Researcher: How does a small helical protein cover an oily patch ringed by charged and polar groups? That is the problem posed by this site on a helix-turn-helix transcriptional regulator from Rickettsia.

The target sequence, possibly a single domain: MNESREHVEKLASKRLKQRRIALGLSQKDLGKVTEISTQQIQKYEEGLSKIPVSRLYVFAKILNTPLKYFIDSSEKTEKEIEIEYLFKEPKNKAKAVAEEDEKYKGRDDS

The starting minibinder: MSKYEEALKFFQKALDELEEEFEKMERSGLDPAEFEEKADMLFDEAFEVFLKALYGGDDEEAAEELLEKLAQ

Backbone model:
């Protein structure tokens, strides 16, 4: 019984990490935009701490990603999930923060 | 259509409704602590209905119950 709940929770952790990486964000970058510590982000992504749905909703908004992307337990491939839920790399707060953090690397594109 | 696929479809629909409800609560200016409490409660209810549909055998009744709660 609890195994199904744990599966969904582990899926959310995996999907958060995958979406963050796809957007080119470090854990620090994500923590900055969500006002969550980098350590807590790491715990979420490693499955060491449960992600409350209220927090998943915050991640979904900031990453411009449907909430159900994180918890869709269908037997679809990761590519199929990306096509269905993730149409395009969005411009959002997490992306803007990452760009500011990388200005030192010789990128002053603004 | 398999029992799992039907339960999953209802759960996915419930998640869409949940996200819409969360947006309404956020727009209404709900206190952040109250938002967290209500959001987690609504998700827990949706997930329990999903489990009931998946393992309890009455997936149509469980799904209708969930959809009715979210439509309110």
């Amino acid at each position: 019984m609890n195994e199904s709940r744990e599966h969904v929770e582990k899926l959310a952790s995996k999907r958060l990490k995958q979406r963050r990486i796809a957007l080119g964000l470090s854990q620090k970058d994500l923590g900055k935009v969500t006002e969550i510590s980098t350590q807590q982000i790491q715990k979420y992504e490693e499955g060491l701490s449960k992600i409350p749905v209220s927090r998943l909703y915050v991640f979904a908004k900031i990453l411009n990603t449907p909430l159900k992307y994180f918890i869709d337990s269908s037997e679809k491939t990761e590519k199929e999930i990306e096509i269905e839920y993730l149409f395009k790399e969005p411009k959002n707060k997490a992306k803007a923060v990452a760009e500011e953090d990388e200005k030192y690397k010789g990128r002053d594109d603004s | 259509m398999s029992k799992y696929e039907e339960a999953l479809k209802f759960f996915q629909k419930a998640l869409d409704e949940l996200e819409e409800e969360f947006e309404k609560m956020e727009r209404s200016g709900l206190d952040p602590a109250e938002f967290e409490e209500k959001a987690d409660m609504l998700f827990d209810e949706a997930f329990e209905v999903f489990l009931k549909a998946l393992y309890g055998g009455d997936d149509e009744e469980a799904a209708e119950e969930l959809l009715e709660k979210l439509a309110q």

Modeller: Every structure and outcome here is a computed prediction, with no binding measured. The binder lays two helices across the target's Val53, Tyr57, Leu67 and Ile71, with the target's Arg5, Lys61, Lys68 and Asp72 nearby. Each variant changes the binder and is compared with the parent, the best design so far.

Researcher: Are Leu8 to Ile and Phe22 to Tyr, together in the first helix, beneficial, detrimental or neutral?

Modeller: Strongly detrimental, by prediction. In the parent, Leu8 touches target Ser74, and Phe22 nestles among target Val53, Tyr57 and Leu67. The variant has no reliable placement. Burying a hydroxyl in that oily patch may be costly, but Ile8 could share the blame.

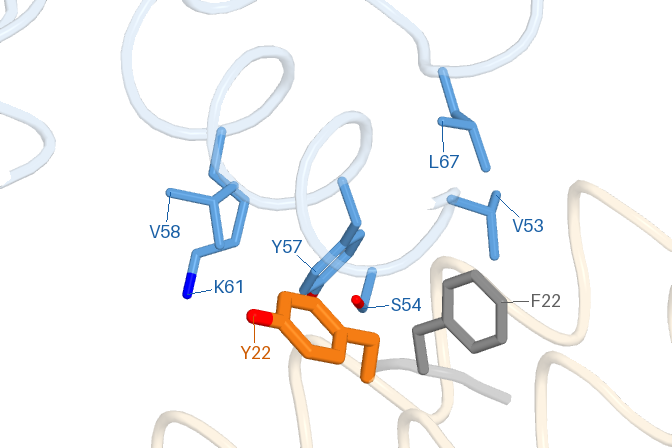
Phe22 to Tyr, overlaid on the parent's pose near target Val53, Tyr57 and Leu67, with the old side chain gray, the new one orange and target residues blue. These views use one predicted model apiece and draw its polar contacts as dashes; the description keeps to bonds found in a majority of the models.

Researcher: Do Phe11 to Leu and Glu19 to Trp tighten or loosen the complex?

Modeller: They loosen the modelled complex. Leu11 meets target Ile71 more fully, and Trp19 spreads over target Tyr57, Ala60, Lys61 and Leu67. But Glu19's hydrogen bond to the Leu67 backbone goes and the binder shifts, breaking its Asp16 salt bridge to target Lys68 and its Gln12 hydrogen bond to target Asp72. The added surface apparently cannot repay those losses.

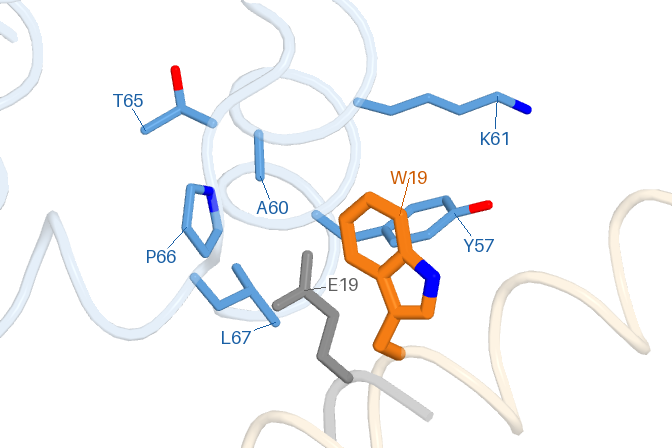
Glu19 to Trp, with target Tyr57, Ala60, Lys61 and Leu67.

Researcher: Is Asp16 to Ala with Glu36 to Ile worth pursuing?

Modeller: No, predicted binding is far worse, and the docking becomes uncertain. Alanine cannot replace Asp16's salt bridge to target Lys68, while isoleucine puts a branched hydrocarbon where Glu36, in the second helix, meets polar target Ser54. Either could hurt.

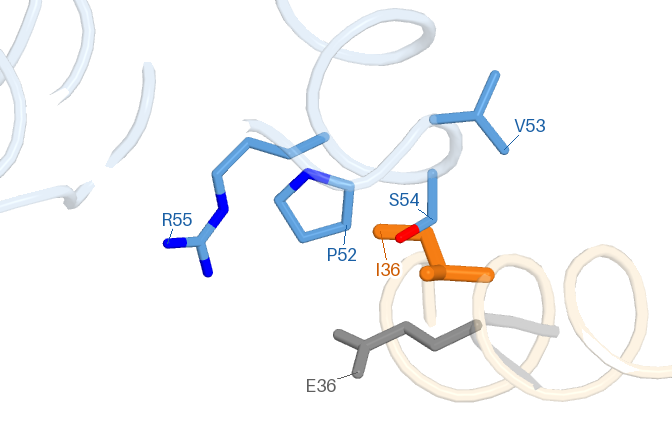
Glu36 to Ile, overlaid on the parent's pose near target Pro52, Val53, Ser54 and Arg55.

Researcher: Where does Glu23 to Asp with Phe43 to Ser land relative to the parent?

Modeller: Far below it in the predictions, with no dependable arrangement. Glu23 lies against target Tyr57, and Phe43 covers target Val53 and Ile71. Both replacements are shorter, and serine probably leaves that nonpolar surface uncovered.

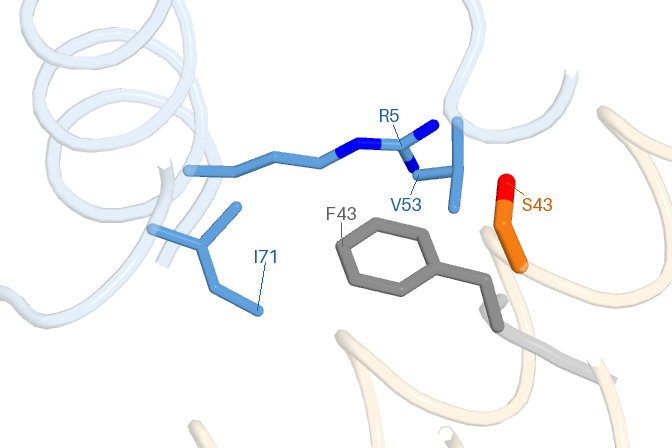
Phe43 to Ser, with target Arg5, Val53 and Ile71.

Researcher: How would you label Tyr4 to Arg?

Modeller: Beneficial, in the model. Tyr4, early in the first helix, has no lasting target contact. Arginine's long, positive side chain reaches Glu75 in a target loop and forms a salt bridge, which plausibly explains the gain. This becomes the parent.

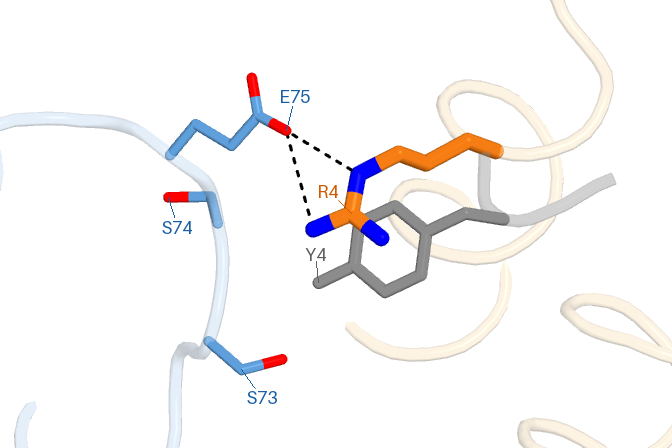
Tyr4 to Arg, with target Ser73, Ser74 and Glu75.

Researcher: What do Glu19 to Arg and Glu23 to Gln do to the complex?

Modeller: They are predicted to loosen it greatly, leaving its geometry unresolved. Both glutamates lie against target Tyr57, and Glu19 accepts a hydrogen bond from the target's Leu67 backbone. Arginine's side chain cannot take that role, and its charge may suit the neighbouring target Lys68 poorly.

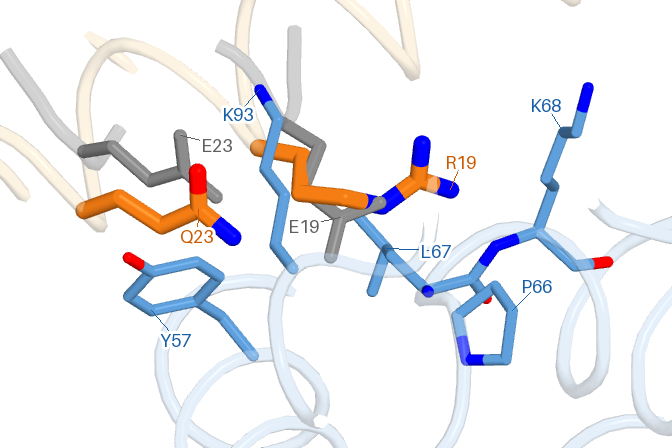
Glu19 to Arg and Glu23 to Gln, overlaid on the parent's pose near target Tyr57, Leu67 and Lys68.

Researcher: Does Arg4 to Asn with Phe47 to Glu merit pursuing?

Modeller: No, it is expected to bind far worse. Arg4 pairs with target Glu75, and Phe47 rests against target Arg5 and Val8. Neither replacement keeps a stable contact, so a salt bridge and a hydrophobic contact vanish together. Glutamate finds no lasting partner even in Arg5.

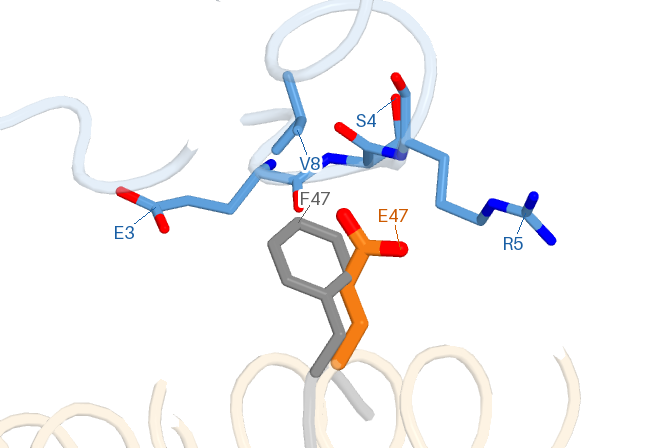
Phe47 to Glu, with target Glu3, Ser4, Arg5 and Val8.

Researcher: Where do Phe22 to Leu and Phe43 to Asn place the design?

Modeller: Below the parent in predicted binding. Leu22 keeps target Tyr57 but loses Val53 and Leu67; Asn43 keeps target Val53 but loses Ile71. Binder Gln12 gains a hydrogen bond to target Tyr85, yet the smaller side chains seem to leave the hydrophobic centre underfilled.

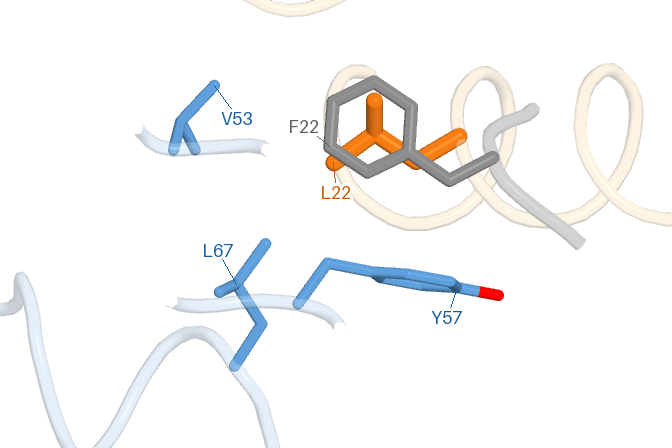
Phe22 to Leu, with target Val53, Tyr57 and Leu67.

Researcher: Which label fits Phe43 to Pro alone?

Modeller: Severely detrimental, as computed, with no trustworthy binding position. The ring covering target Val53 and Ile71 is gone. Proline also lacks the backbone hydrogen that a helix needs, so distortion may compound the lost packing.

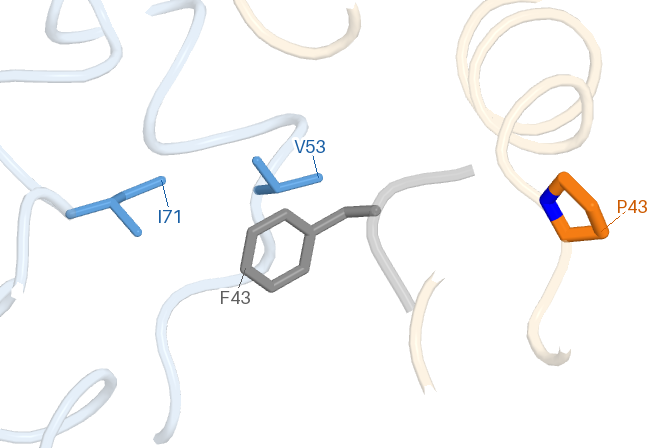
Phe43 to Pro, overlaid on the parent's pose near target Val53 and Ile71.

Researcher: Does Glu23 to Met tighten or loosen things?

Modeller: Neither; the modelled complex is about as strong. Methionine only grazes target Tyr57, which glutamate leans on, while binder Gln12 gains a hydrogen bond to target Tyr85. The charge at 23 appears dispensable, but the parent stays.

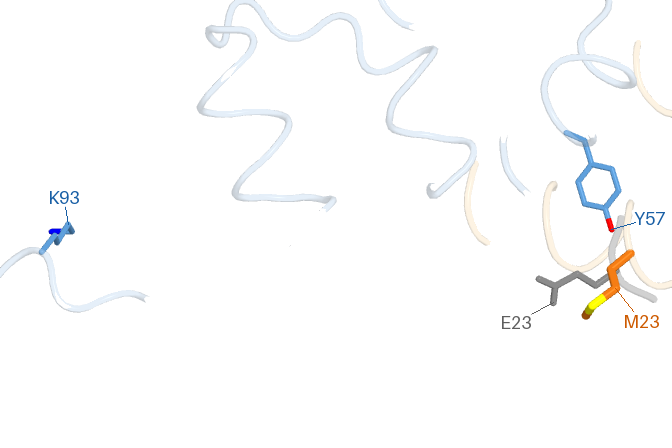
Glu23 to Met, with target Tyr57 and Lys93.

Researcher: Would you pursue Asp40 to Phe with Glu48 to Asp?

Modeller: No, predicted binding falls sharply and no convincing complex emerges. Asp40 hydrogen-bonds to the backbone of target Val53 and Ser54, which a phenyl ring cannot do. Glu48 forms a salt bridge with target Arg5, and aspartate may be too short to keep it.

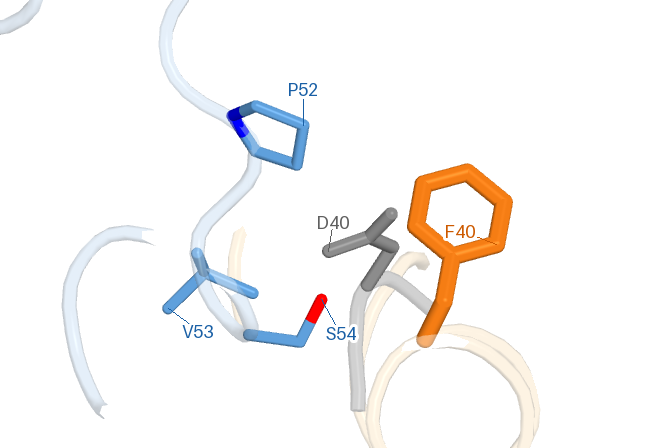
Asp40 to Phe, with target Pro52, Val53 and Ser54.

Researcher: How does Phe22 to Val with Glu26 to Gln compare with the parent?

Modeller: It lands far below in the model, with its placement in doubt. Valine offers much less surface to target Val53, Tyr57 and Leu67. Glutamine could preserve Glu26's hydrogen bond to target Tyr57, but not its salt bridge to target Lys61. Both losses may count.

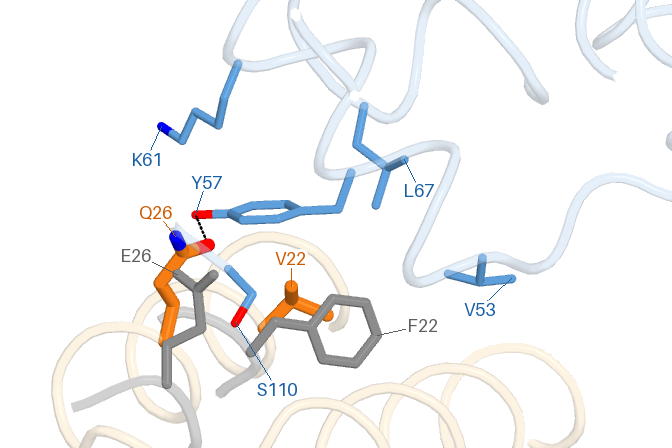
Glu26 to Gln and Phe22 to Val, with target Val53, Tyr57, Lys61 and Leu67.

Researcher: Is Leu8 to Trp beneficial, detrimental or neutral?

Modeller: Essentially neutral, by prediction. Leucine touches target Ser74; tryptophan extends across Asp72 and Ser73 too, and binder Gln12 hydrogen-bonds to target Tyr85. This polar loop probably offers little reward for extra hydrophobic surface. The parent keeps leucine.

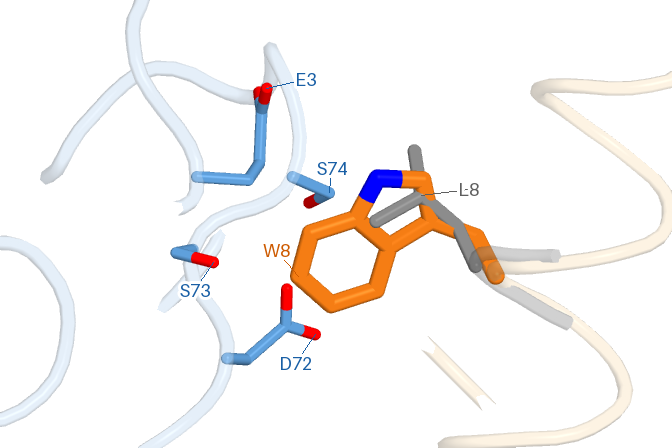
Leu8 to Trp, with target Glu3, Asp72, Ser73 and Ser74.

Researcher: Is the complex tighter or looser with Phe35 to His and Asp44 to Ser?

Modeller: Much looser, as modelled, and its orientation is unclear. Phe35 sits against target Ser54 and Tyr57, where histidine offers a smaller, more polar ring. Serine removes the charge that pairs Asp44 with target Arg5. Their separate costs are unknown.

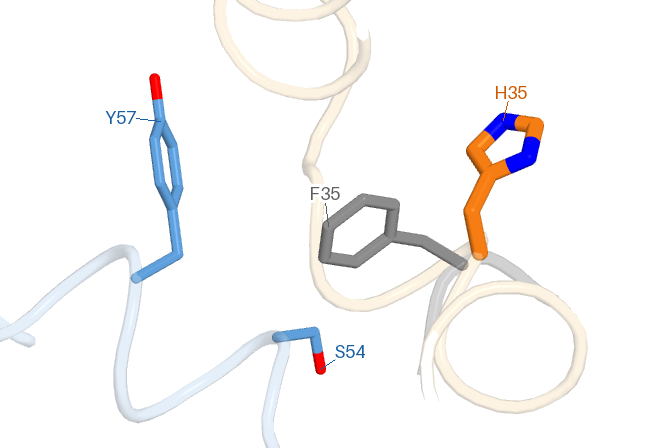
Phe35 to His, with target Ser54 and Tyr57.

Researcher: Is Leu8 to His with Tyr55 to Ala worth taking forward?

Modeller: Yes, it is predicted to bind better and becomes the parent. His8 touches target Ser74 just as leucine does. Tyr55 only brushes target Ser4 in the outgoing parent, and alanine loses that contact. Histidine may suit the polar loop, but the contacts neither explain the gain nor assign it to either change.

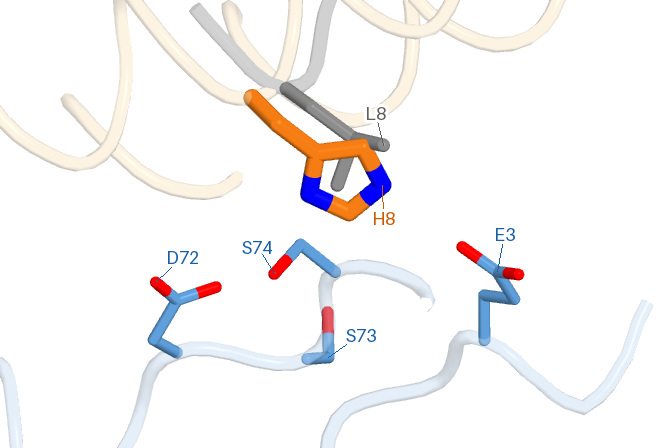
Leu8 to His, with target Glu3, Asp72, Ser73 and Ser74.

Researcher: Where does Glu19 to Ile with Asp40 to Leu land?

Modeller: Far below the parent in the predictions, without a credible docking. Isoleucine cannot make Glu19's hydrogen bond to the target's Leu67 backbone. Asp40 only skims target Arg5, Pro52 and Val53 in this parent, but leucine there may crowd backbone groups that prefer a polar partner.

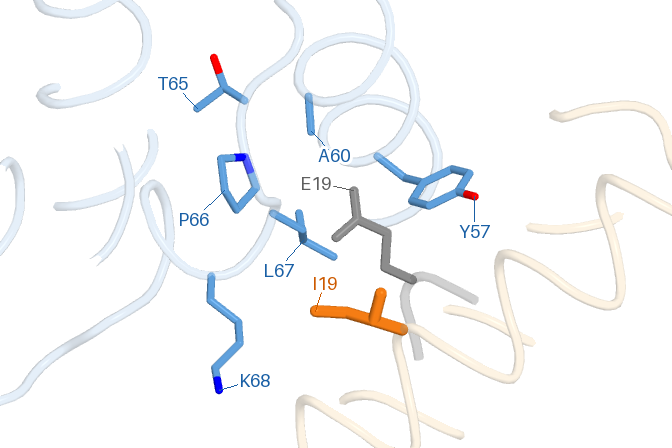
Glu19 to Ile, overlaid on nothing else, with target Tyr57, Pro66, Leu67 and Lys68.

Researcher: What label goes to Glu36 to Leu with Leu54 to Gln?

Modeller: Strongly detrimental, in the model. Leu36 retains the contact with target Ser54, but binder Gln54 loses leucine's contact with target Glu3. Binder Arg4, paired with Glu3 in this parent, loses that salt bridge, and binder Phe35 leaves target Ser54. Binder Asp40 regains its backbone hydrogen bonds, so the contacts only partly explain such a large drop.

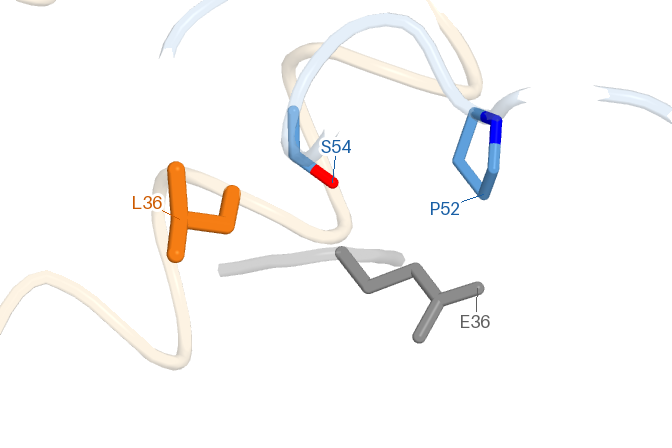
Glu36 to Leu, with target Pro52 and Ser54.

Researcher: Do Gln12 to Arg and Asp40 to Gln tighten or loosen the complex?

Modeller: They tighten the predicted complex, and both are kept. Arg12 trades glutamine's hydrogen bonds to target Asp72 and Tyr85 for a salt bridge with Asp72, despite target Lys76's positive charge nearby. Gln40, longer than aspartate, rests against target Val53 and hydrogen-bonds to its backbone. Either or both could supply the gain.

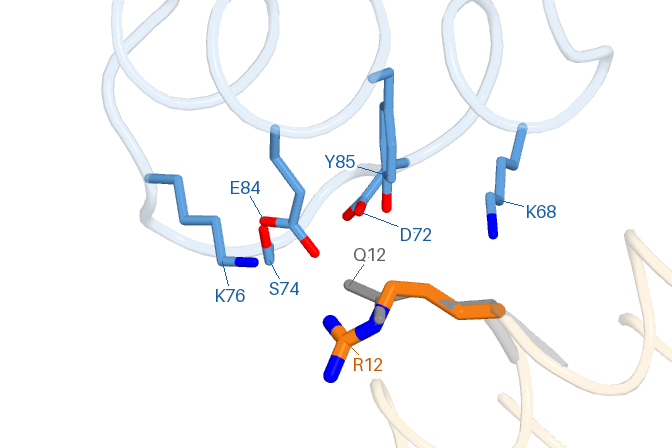
Gln12 to Arg, with target Lys68, Asp72, Lys76 and Tyr85.

Researcher: Which design is best overall?

Modeller: That one, carrying Arg4, His8, Arg12, Gln40 and Ala55. Its predicted binding is far better than the starting design's, and its interface is modelled with confidence.

Its sequence: MSKREEAHKFFRKALDELEEEFEKMERSGLDPAEFEEKAQMLFDEAFEVFLKALAGGDDEEAAEELLEKLAQ

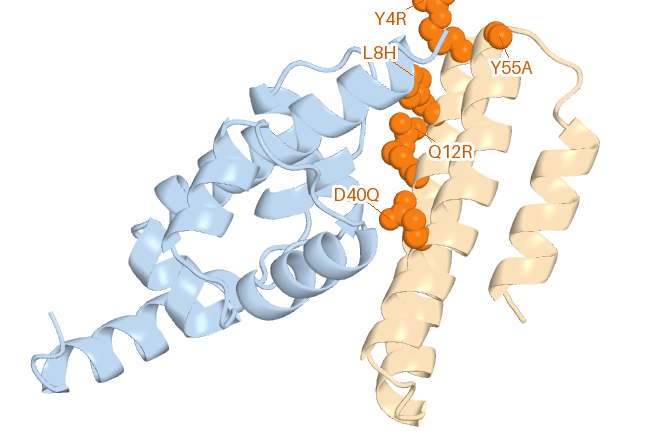
The whole final complex, with the target pale blue, the binder pale orange and side chains that differ from the start as orange spheres.

Researcher: What does this target want from a binder?

Modeller: The predictions favor an aromatic centre: binder Phe22 and Phe43 over target Val53, Leu67 and Ile71, flanked by Phe35 at target Tyr57 and Phe47 at target Arg5 and Val8. Around it they favor complementary charges, with binder Asp16 facing target Lys68, Glu26 facing Lys61, Asp44 and Glu48 facing Arg5, and Arg12 facing Asp72. Binder Arg4 helps when introduced, though it has no steady contact in the final model.

Binder positions 19 and 40 appear to want hydrogen-bond acceptors that reach the target backbone, here glutamate and glutamine. Positions 8 and 23 tolerate some variety. The predictions discourage shrinking the central rings, putting proline in the helix, removing paired charges, or replacing backbone-binding groups with hydrophobic bulk. Most of that evidence comes from paired changes, so the role of each individual residue remains an inference.